Side-chain choices in a nanobody against a colicin D immunity protein domain

The starting design is a nanobody of 123 residues that finds no reliable modelled position on its target, a colicin D immunity protein domain-containing protein from Enterobacteriaceae. All structures and binding effects described here are predictions, and none comes from a measurement.

Target sequence: MNVDANTKMLLKLIEKFINGDISACELEKRYMITWRNLRDSDGYSKLSEAQQLFFDRIFTTLDAYCAESELSEASDLDDEGVFTEVVRLSNALKRNLY

Starting nanobody sequence: EVQVVESGGGLVQPGGSLRLSCAASGFTGPNGRPTMAWYRQAPGNQHERVAIIDLLGSTEYPDSVKGRFTISRDNAKNTGYLQMNSLKSEDTAVYYCARVVVGLEDFGEIYYWGQGTQVTVSS

Folding the sequences together gives this model.
């Protein structure tokens, strides 16, 4: 299966995060760059609706993440919250694709 | 390279308890929360899963051990555990720990197995 390079990178970043290879902070930083590249490219329109929703919700999850505790608000997610939500979204994607 | 080592097996009388450990190393990240499972194989039988704990901490057990076995993990130590209570002779088997890594591109699972630890329940 040919998959767009930005799409592969986003999936790999999320996989690394879930498997404990990178931190939530590293995921946020690298995801945001690659996500913007995908959304600005032809690759986004080639995604299924399930994939588009998945990547959009991962973005929303990471946008709610606050690594700086002094800036944290009640609606912000900590590392545990990000992990829980990312795993939940990944499981939902798996069910939608298989 | 990921390595998995089981320990804690031994000889125990019916009704007794054992706690198995599953130490893992070689994960490349700062903290691992892999799905973990315990399997057992008695002579002449196929492998049977006796416990699983997923990435979010949800657990599942077959009826044969439900209420007697408890899986847990200590993510800071990269170690999983199987607490076995009210042991029966039917529980005699080699017990294997599995650590599971999941890919997102094809949702493939990679299992990392140890060499097993013997549990013998005999009077």

Residues are numbered sequentially along each chain, without an antibody numbering scheme. The mutations fall in the nanobody's binding loops, CDR1, CDR2 and CDR3. Each candidate is made from the best design so far, called the parent, and is compared with it.

The first candidate combines R33Q in CDR1 with D106W in CDR3, and the pair is predicted to destabilize the complex. It replaces two charged side chains with a neutral amide and a large aromatic ring. Neither parent nor candidate can be placed with confidence, so no contact explains the loss.

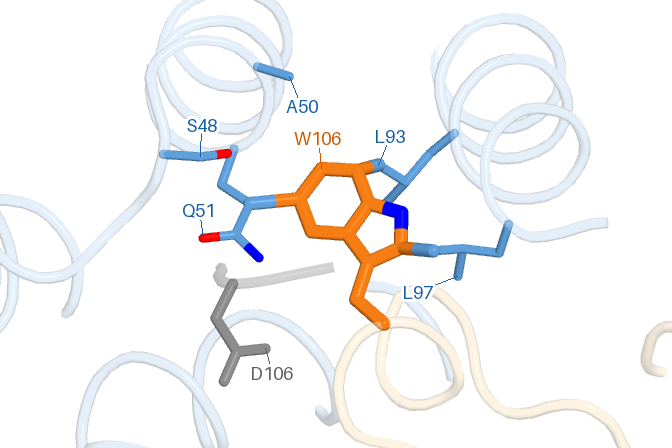
Close-up of D106W near target S48, Q51 and L97, with the parent overlaid on the candidate's pose, the old side chain gray, the new one orange and target residues blue. Dashes in these pictures mark polar contacts in a single prediction; the description keeps to bonds found in a majority of the models.

With R33L in CDR1, the binder is expected to grip the target worse. Leucine offers hydrocarbon surface but gives up the charge and reach of arginine. Without a settled pose, it is unclear which property matters.

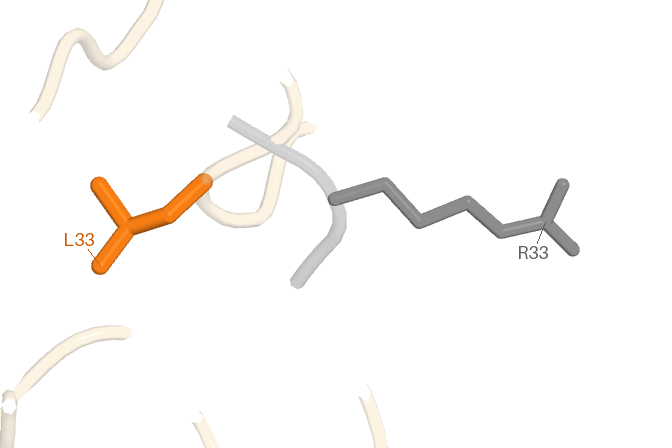
R33L, with the parent overlaid on the candidate's pose and no target residue near enough to draw.

In CDR2, L56R appears detrimental to predicted binding. A hydrophobic side chain becomes a long, charged one that is generally costly to bury, although the models are too uncertain to show whether it is buried here.

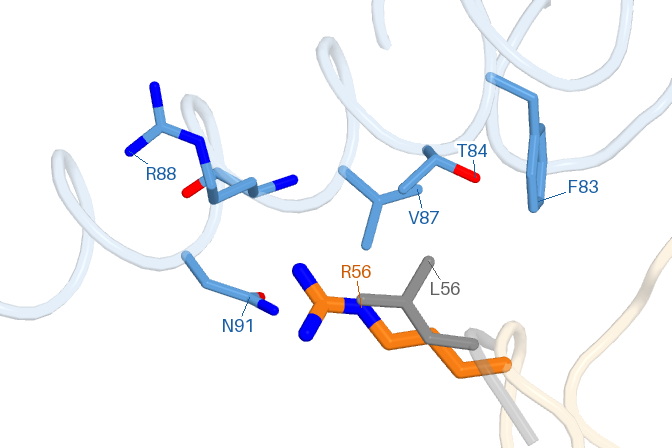
L56R beside target F83, T84, V87, R88 and N91.

The CDR3 mutation E109Y destabilizes the modelled complex. It exchanges a negative charge for an aromatic ring. Neither residue can be assigned a dependable partner on the target, and the parent keeps its glutamate.

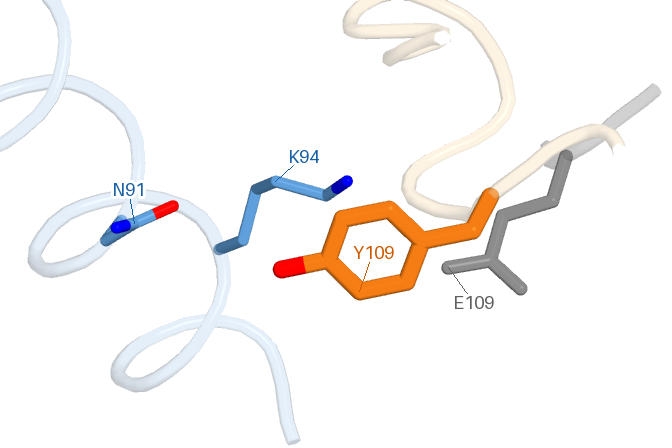
E109Y beside target N91 and K94.

With P30Y/F107Y, the binder is predicted to grip about the same. CDR1 loses a rigid proline to tyrosine, while an aromatic ring in CDR3 gains a hydroxyl group. The placement remains unresolved, and neither mutation is kept.

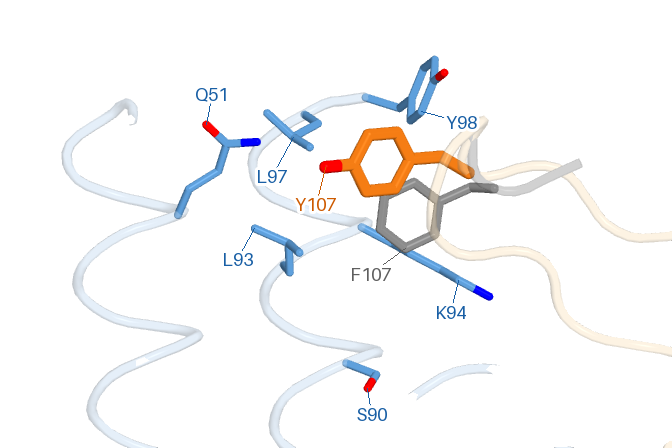
F107Y with target residues including L93, K94, L97 and Y98.

L56I appears unfavorable for computed binding. Isoleucine preserves the size and hydrophobic character of this CDR2 residue but branches closer to the backbone. Shape may therefore matter, though there are no trustworthy contacts to confirm it.

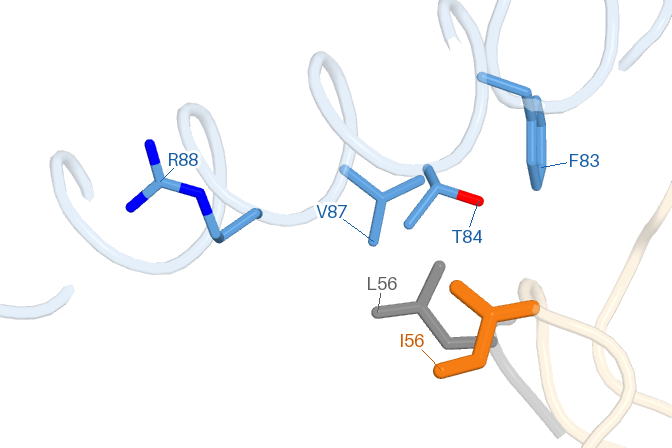
L56I beside target F83, T84, V87 and R88.

At the same position, L56H is predicted to destabilize the complex. Histidine brings a flat, polar ring, and the pose is again uncertain. Leucine fares better than charged, polar and differently branched replacements, which suggests that both its shape and its hydrophobicity are useful.

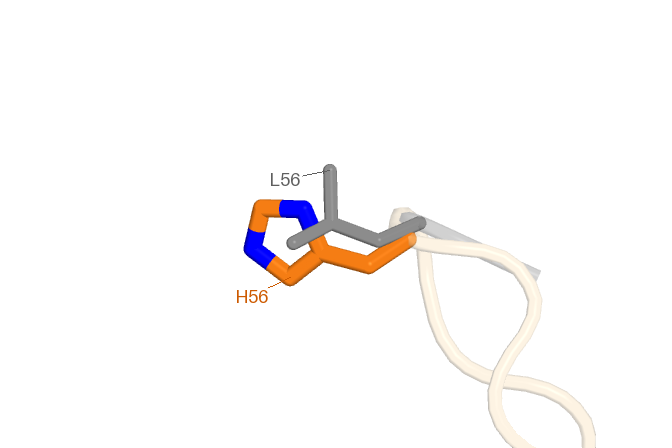
L56H, with the parent overlaid on the candidate's pose and no target residue within drawing range.

With G29S/L55H, the binder's expected grip weakens. Serine restricts a flexible point in CDR1, and histidine makes CDR2 more polar. Either could be responsible, and no reliable pose separates their effects. The starting design remains the parent.

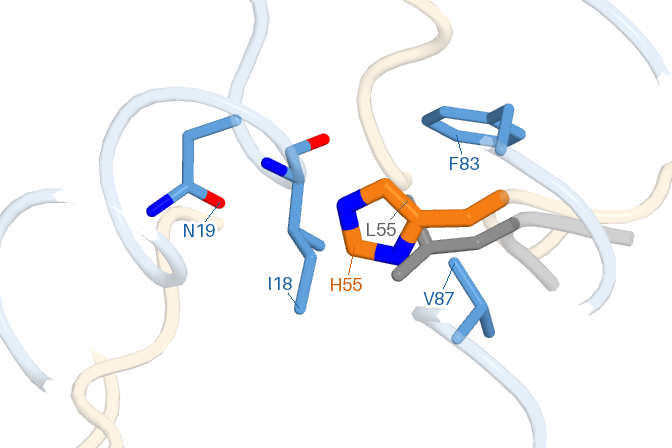
L55H beside target I18, N19, F83 and V87.

The CDR3 pair E105V/F107G appears strongly beneficial to predicted binding. The nanobody now takes a credible pose, in which its V105 rests against target L11 and K12, while G107 makes no lasting contact. Valine plausibly suits the leucine and the hydrocarbon stem of the lysine, and glycine may remove an obstructing ring or let the loop bend. The gain belongs to the pair, since neither mutation is tested alone. This candidate becomes the parent.

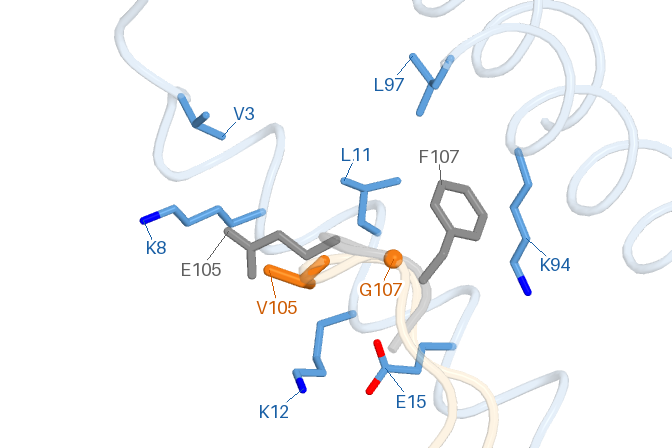
E105V/F107G with target residues including K8, L11, K12, E15 and K94.

The predicted outcome of R33Y/L104I is a greatly destabilized complex. In the parent, R33 of CDR1 forms a salt bridge with target E80 and lies against target F83. L104 of CDR3 nestles among target L11, I14 and E15, with a backbone hydrogen bond to E15. Tyrosine cannot supply the salt bridge, and isoleucine alters the packing shape. The candidate loses its defined pose, and either mutation could be the cause.

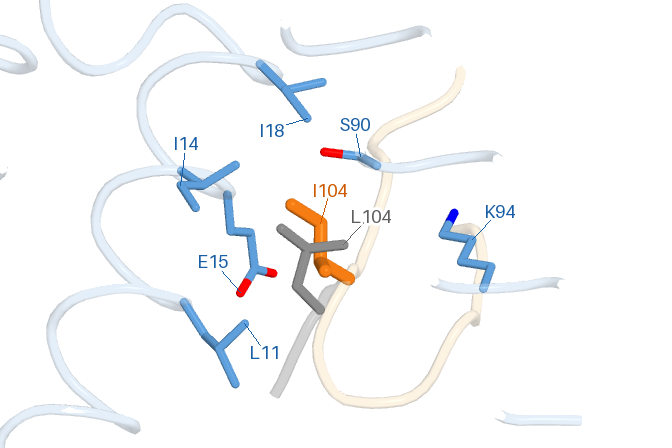
L104I among target L11, I14, E15, I18, S90 and K94.

With L104T alone, the modelled grip is far worse. Threonine is shorter and more polar than leucine, so it probably covers the helical surface at target L11 and I14 poorly. This remains an inference, because the candidate cannot be positioned reliably.

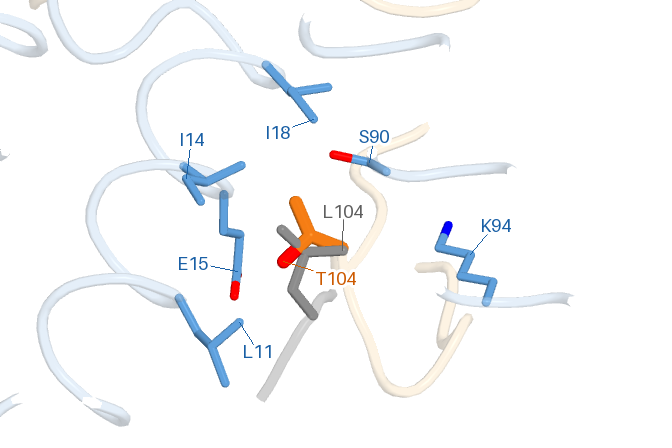
L104T among target L11, I14, E15, I18, S90 and K94.

V102P in CDR3 appears detrimental to computed binding. The parent's valine touches target I18, and its backbone hydrogen bonds to target N19. Proline retains the I18 contact and reaches target K94, but the hydrogen bond disappears and the pose shifts. Binder P30 now meets target S23, binder V101 meets target N19, and binder R99 hydrogen bonds to the N19 backbone. These additions do not compensate, perhaps because proline, with its constrained ring and missing amide hydrogen, disrupts a better backbone fit.

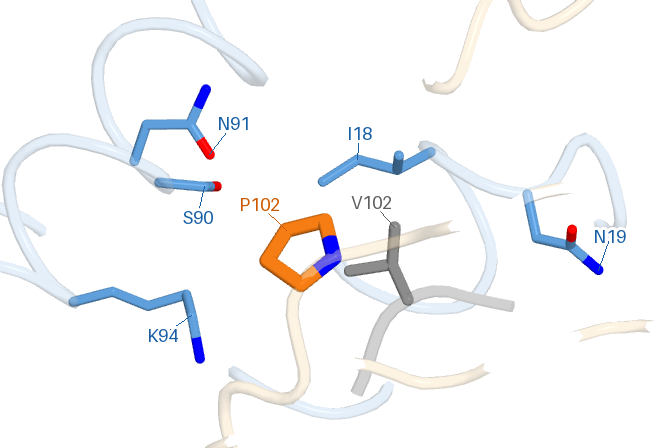
V102P beside target I18, N19, S90, N91 and K94.

L104V is predicted to destabilize the complex severely. Leucine's packing against target L11, I14 and E15 gives way to an uncertain pose. Valine is also hydrophobic, so that property alone seems insufficient. Like threonine and isoleucine, it branches at the first side-chain carbon, whereas leucine carries its branch farther out.

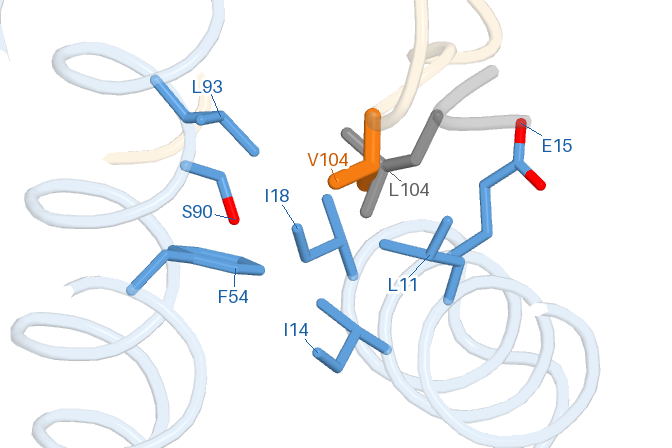
L104V with target residues including L11, I14, E15, I18 and F54.

With G29S alone, the binder is expected to grip better. Glycine only grazes G20 and D21 in a target loop, whereas serine hydrogen bonds to target D21 and to the backbone of target N19. Its small hydroxyl seems well matched to this polar edge. The same mutation accompanied a loss when paired with L55H in the starting design, so that result may reflect the histidine or the different parent. G29S is carried forward.

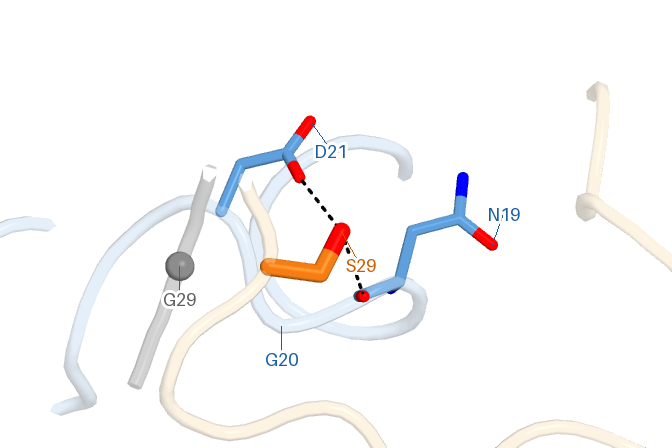
G29S beside target N19, G20 and D21.

E109D appears beneficial to predicted binding. At this CDR3 position, both glutamate and aspartate form a salt bridge with target K94, so the contacts do not explain the gain. The shorter side chain may give up less freedom on pairing. This candidate becomes the parent.

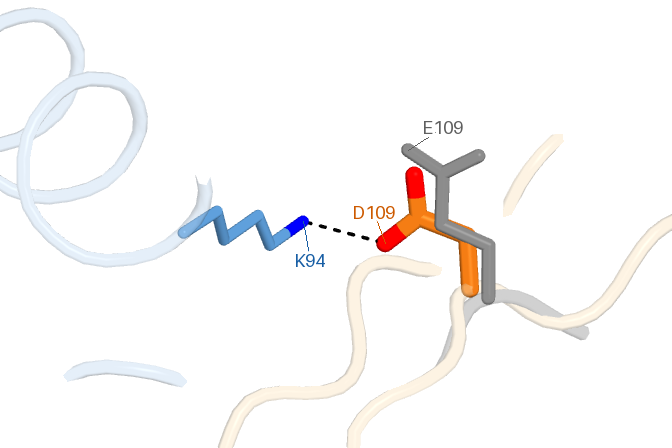
E109D beside target K94.

The computed outcome of L104D is a much less stable complex. The parent's leucine contacts target L11, I14, E15 and K94, while the aspartate candidate has no dependable placement. A short carboxylate would probably sacrifice hydrophobic packing and bring a negative charge close to target E15. Leucine stays.

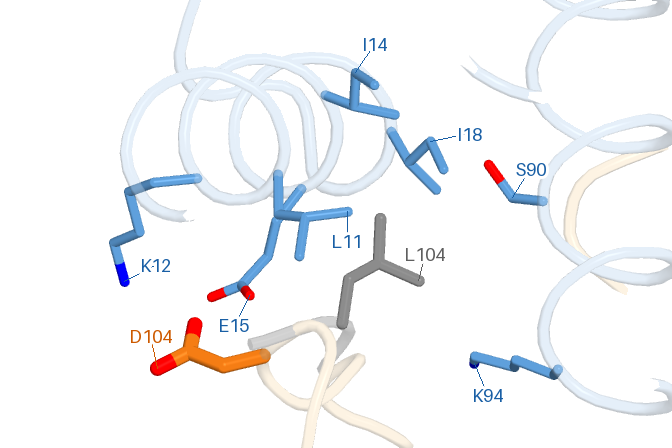
L104D overlaid on the parent's pose, with target residues including L11, I14, E15 and K94.

With G108R in CDR3, the predicted grip is about the same. Glycine brushes target Y98, and arginine finds no consistent partner, probably remaining in solvent. Binder V105 gains a backbone hydrogen bond to target E15 without a clear overall benefit, and the mutation is not kept.

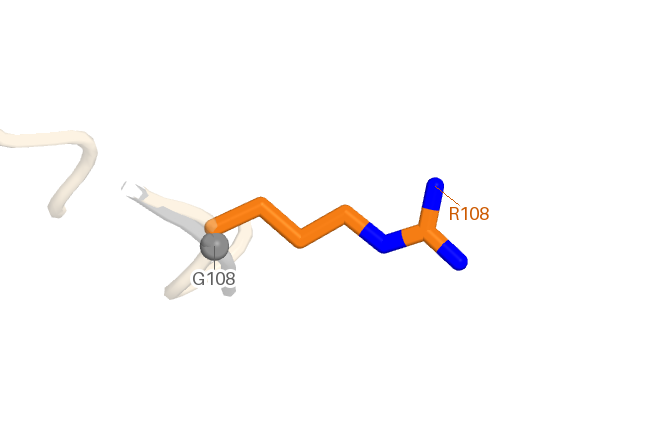
G108R, with no target residue close enough to draw.

R33S appears highly detrimental to modelled binding. Serine loses both arginine's salt bridge with target E80 and its packing against target F83. The hydrogen bond from binder S29 to target D21 also disappears, suggesting that arginine helps hold the rest of CDR1 in place. The parent retains R33.

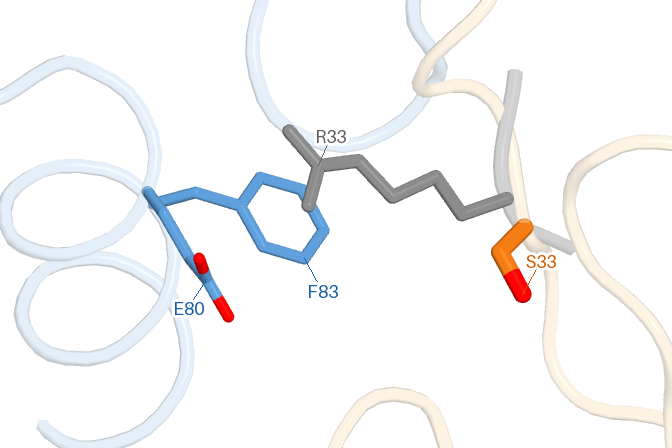
R33S beside target E80 and F83.

G103R in CDR3 leaves the predicted stability of the complex essentially unchanged. Glycine makes only glancing contact with target E15 and K94. Arginine forms a salt bridge with E15 but also approaches the positive charge of target K12, so attraction and repulsion may cancel. The parent stands.

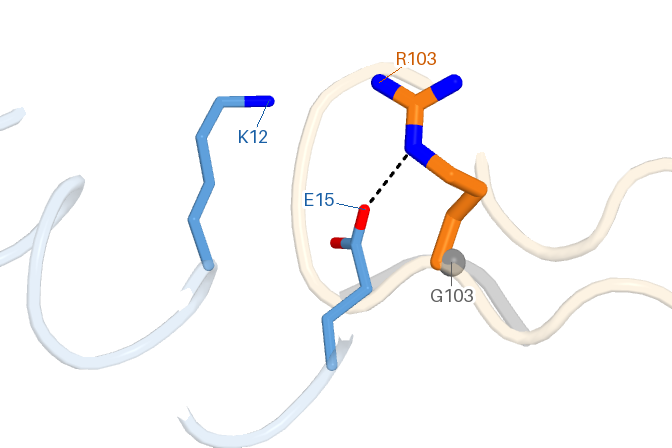
G103R beside target K12 and E15.

The best design of the series carries G29S/E105V/F107G/E109D. It is predicted to bind far better than the starting design, and its interface is modelled with moderate confidence.

Final nanobody sequence: EVQVVESGGGLVQPGGSLRLSCAASGFTSPNGRPTMAWYRQAPGNQHERVAIIDLLGSTEYPDSVKGRFTISRDNAKNTGYLQMNSLKSEDTAVYYCARVVVGLVDGGDIYYWGQGTQVTVSS

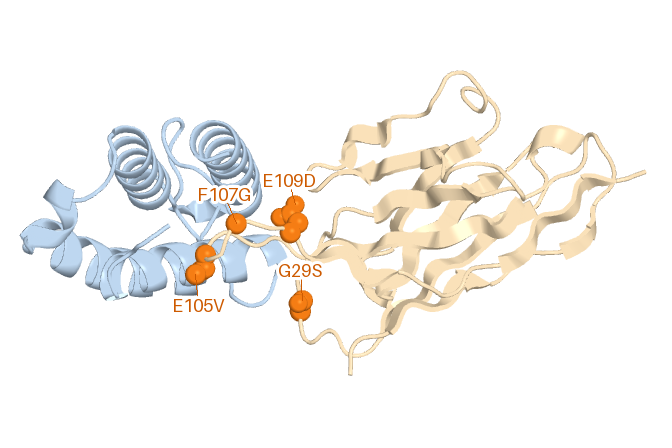
The whole final complex, with the target pale blue, the binder pale orange and the side chains that differ from the start as orange spheres.

The predictions favor a binder that lays hydrophobic side chains on this target's helices and places polar partners around them. In CDR3, leucine at 104 covers target L11 and I14, and every candidate that replaces it fares far worse. Valine at 102 contacts target I18 while its backbone bonds to target N19. Valine at 105, against target L11 and K12, is favored together with glycine at 107. In CDR2, the leucines at 55 and 56 between them cover target I18, F83, T84 and V87.

Around this core, the models favor arginine at binder position 33 for target E80 and F83, aspartate at 109 for target K94, and serine at 29 for the target's N19 backbone and D21. Binder N31 adds a backbone hydrogen bond to target G20, though no candidate tests it. The predictions argue against shortening leucine 104 or making it polar, placing proline at 102, removing arginine 33, or exchanging leucine 56 for arginine, histidine or isoleucine. Extra arginines at 103 or 108 bring no expected advantage, so a new charge is best judged by all of its neighbors and not by a single possible salt bridge.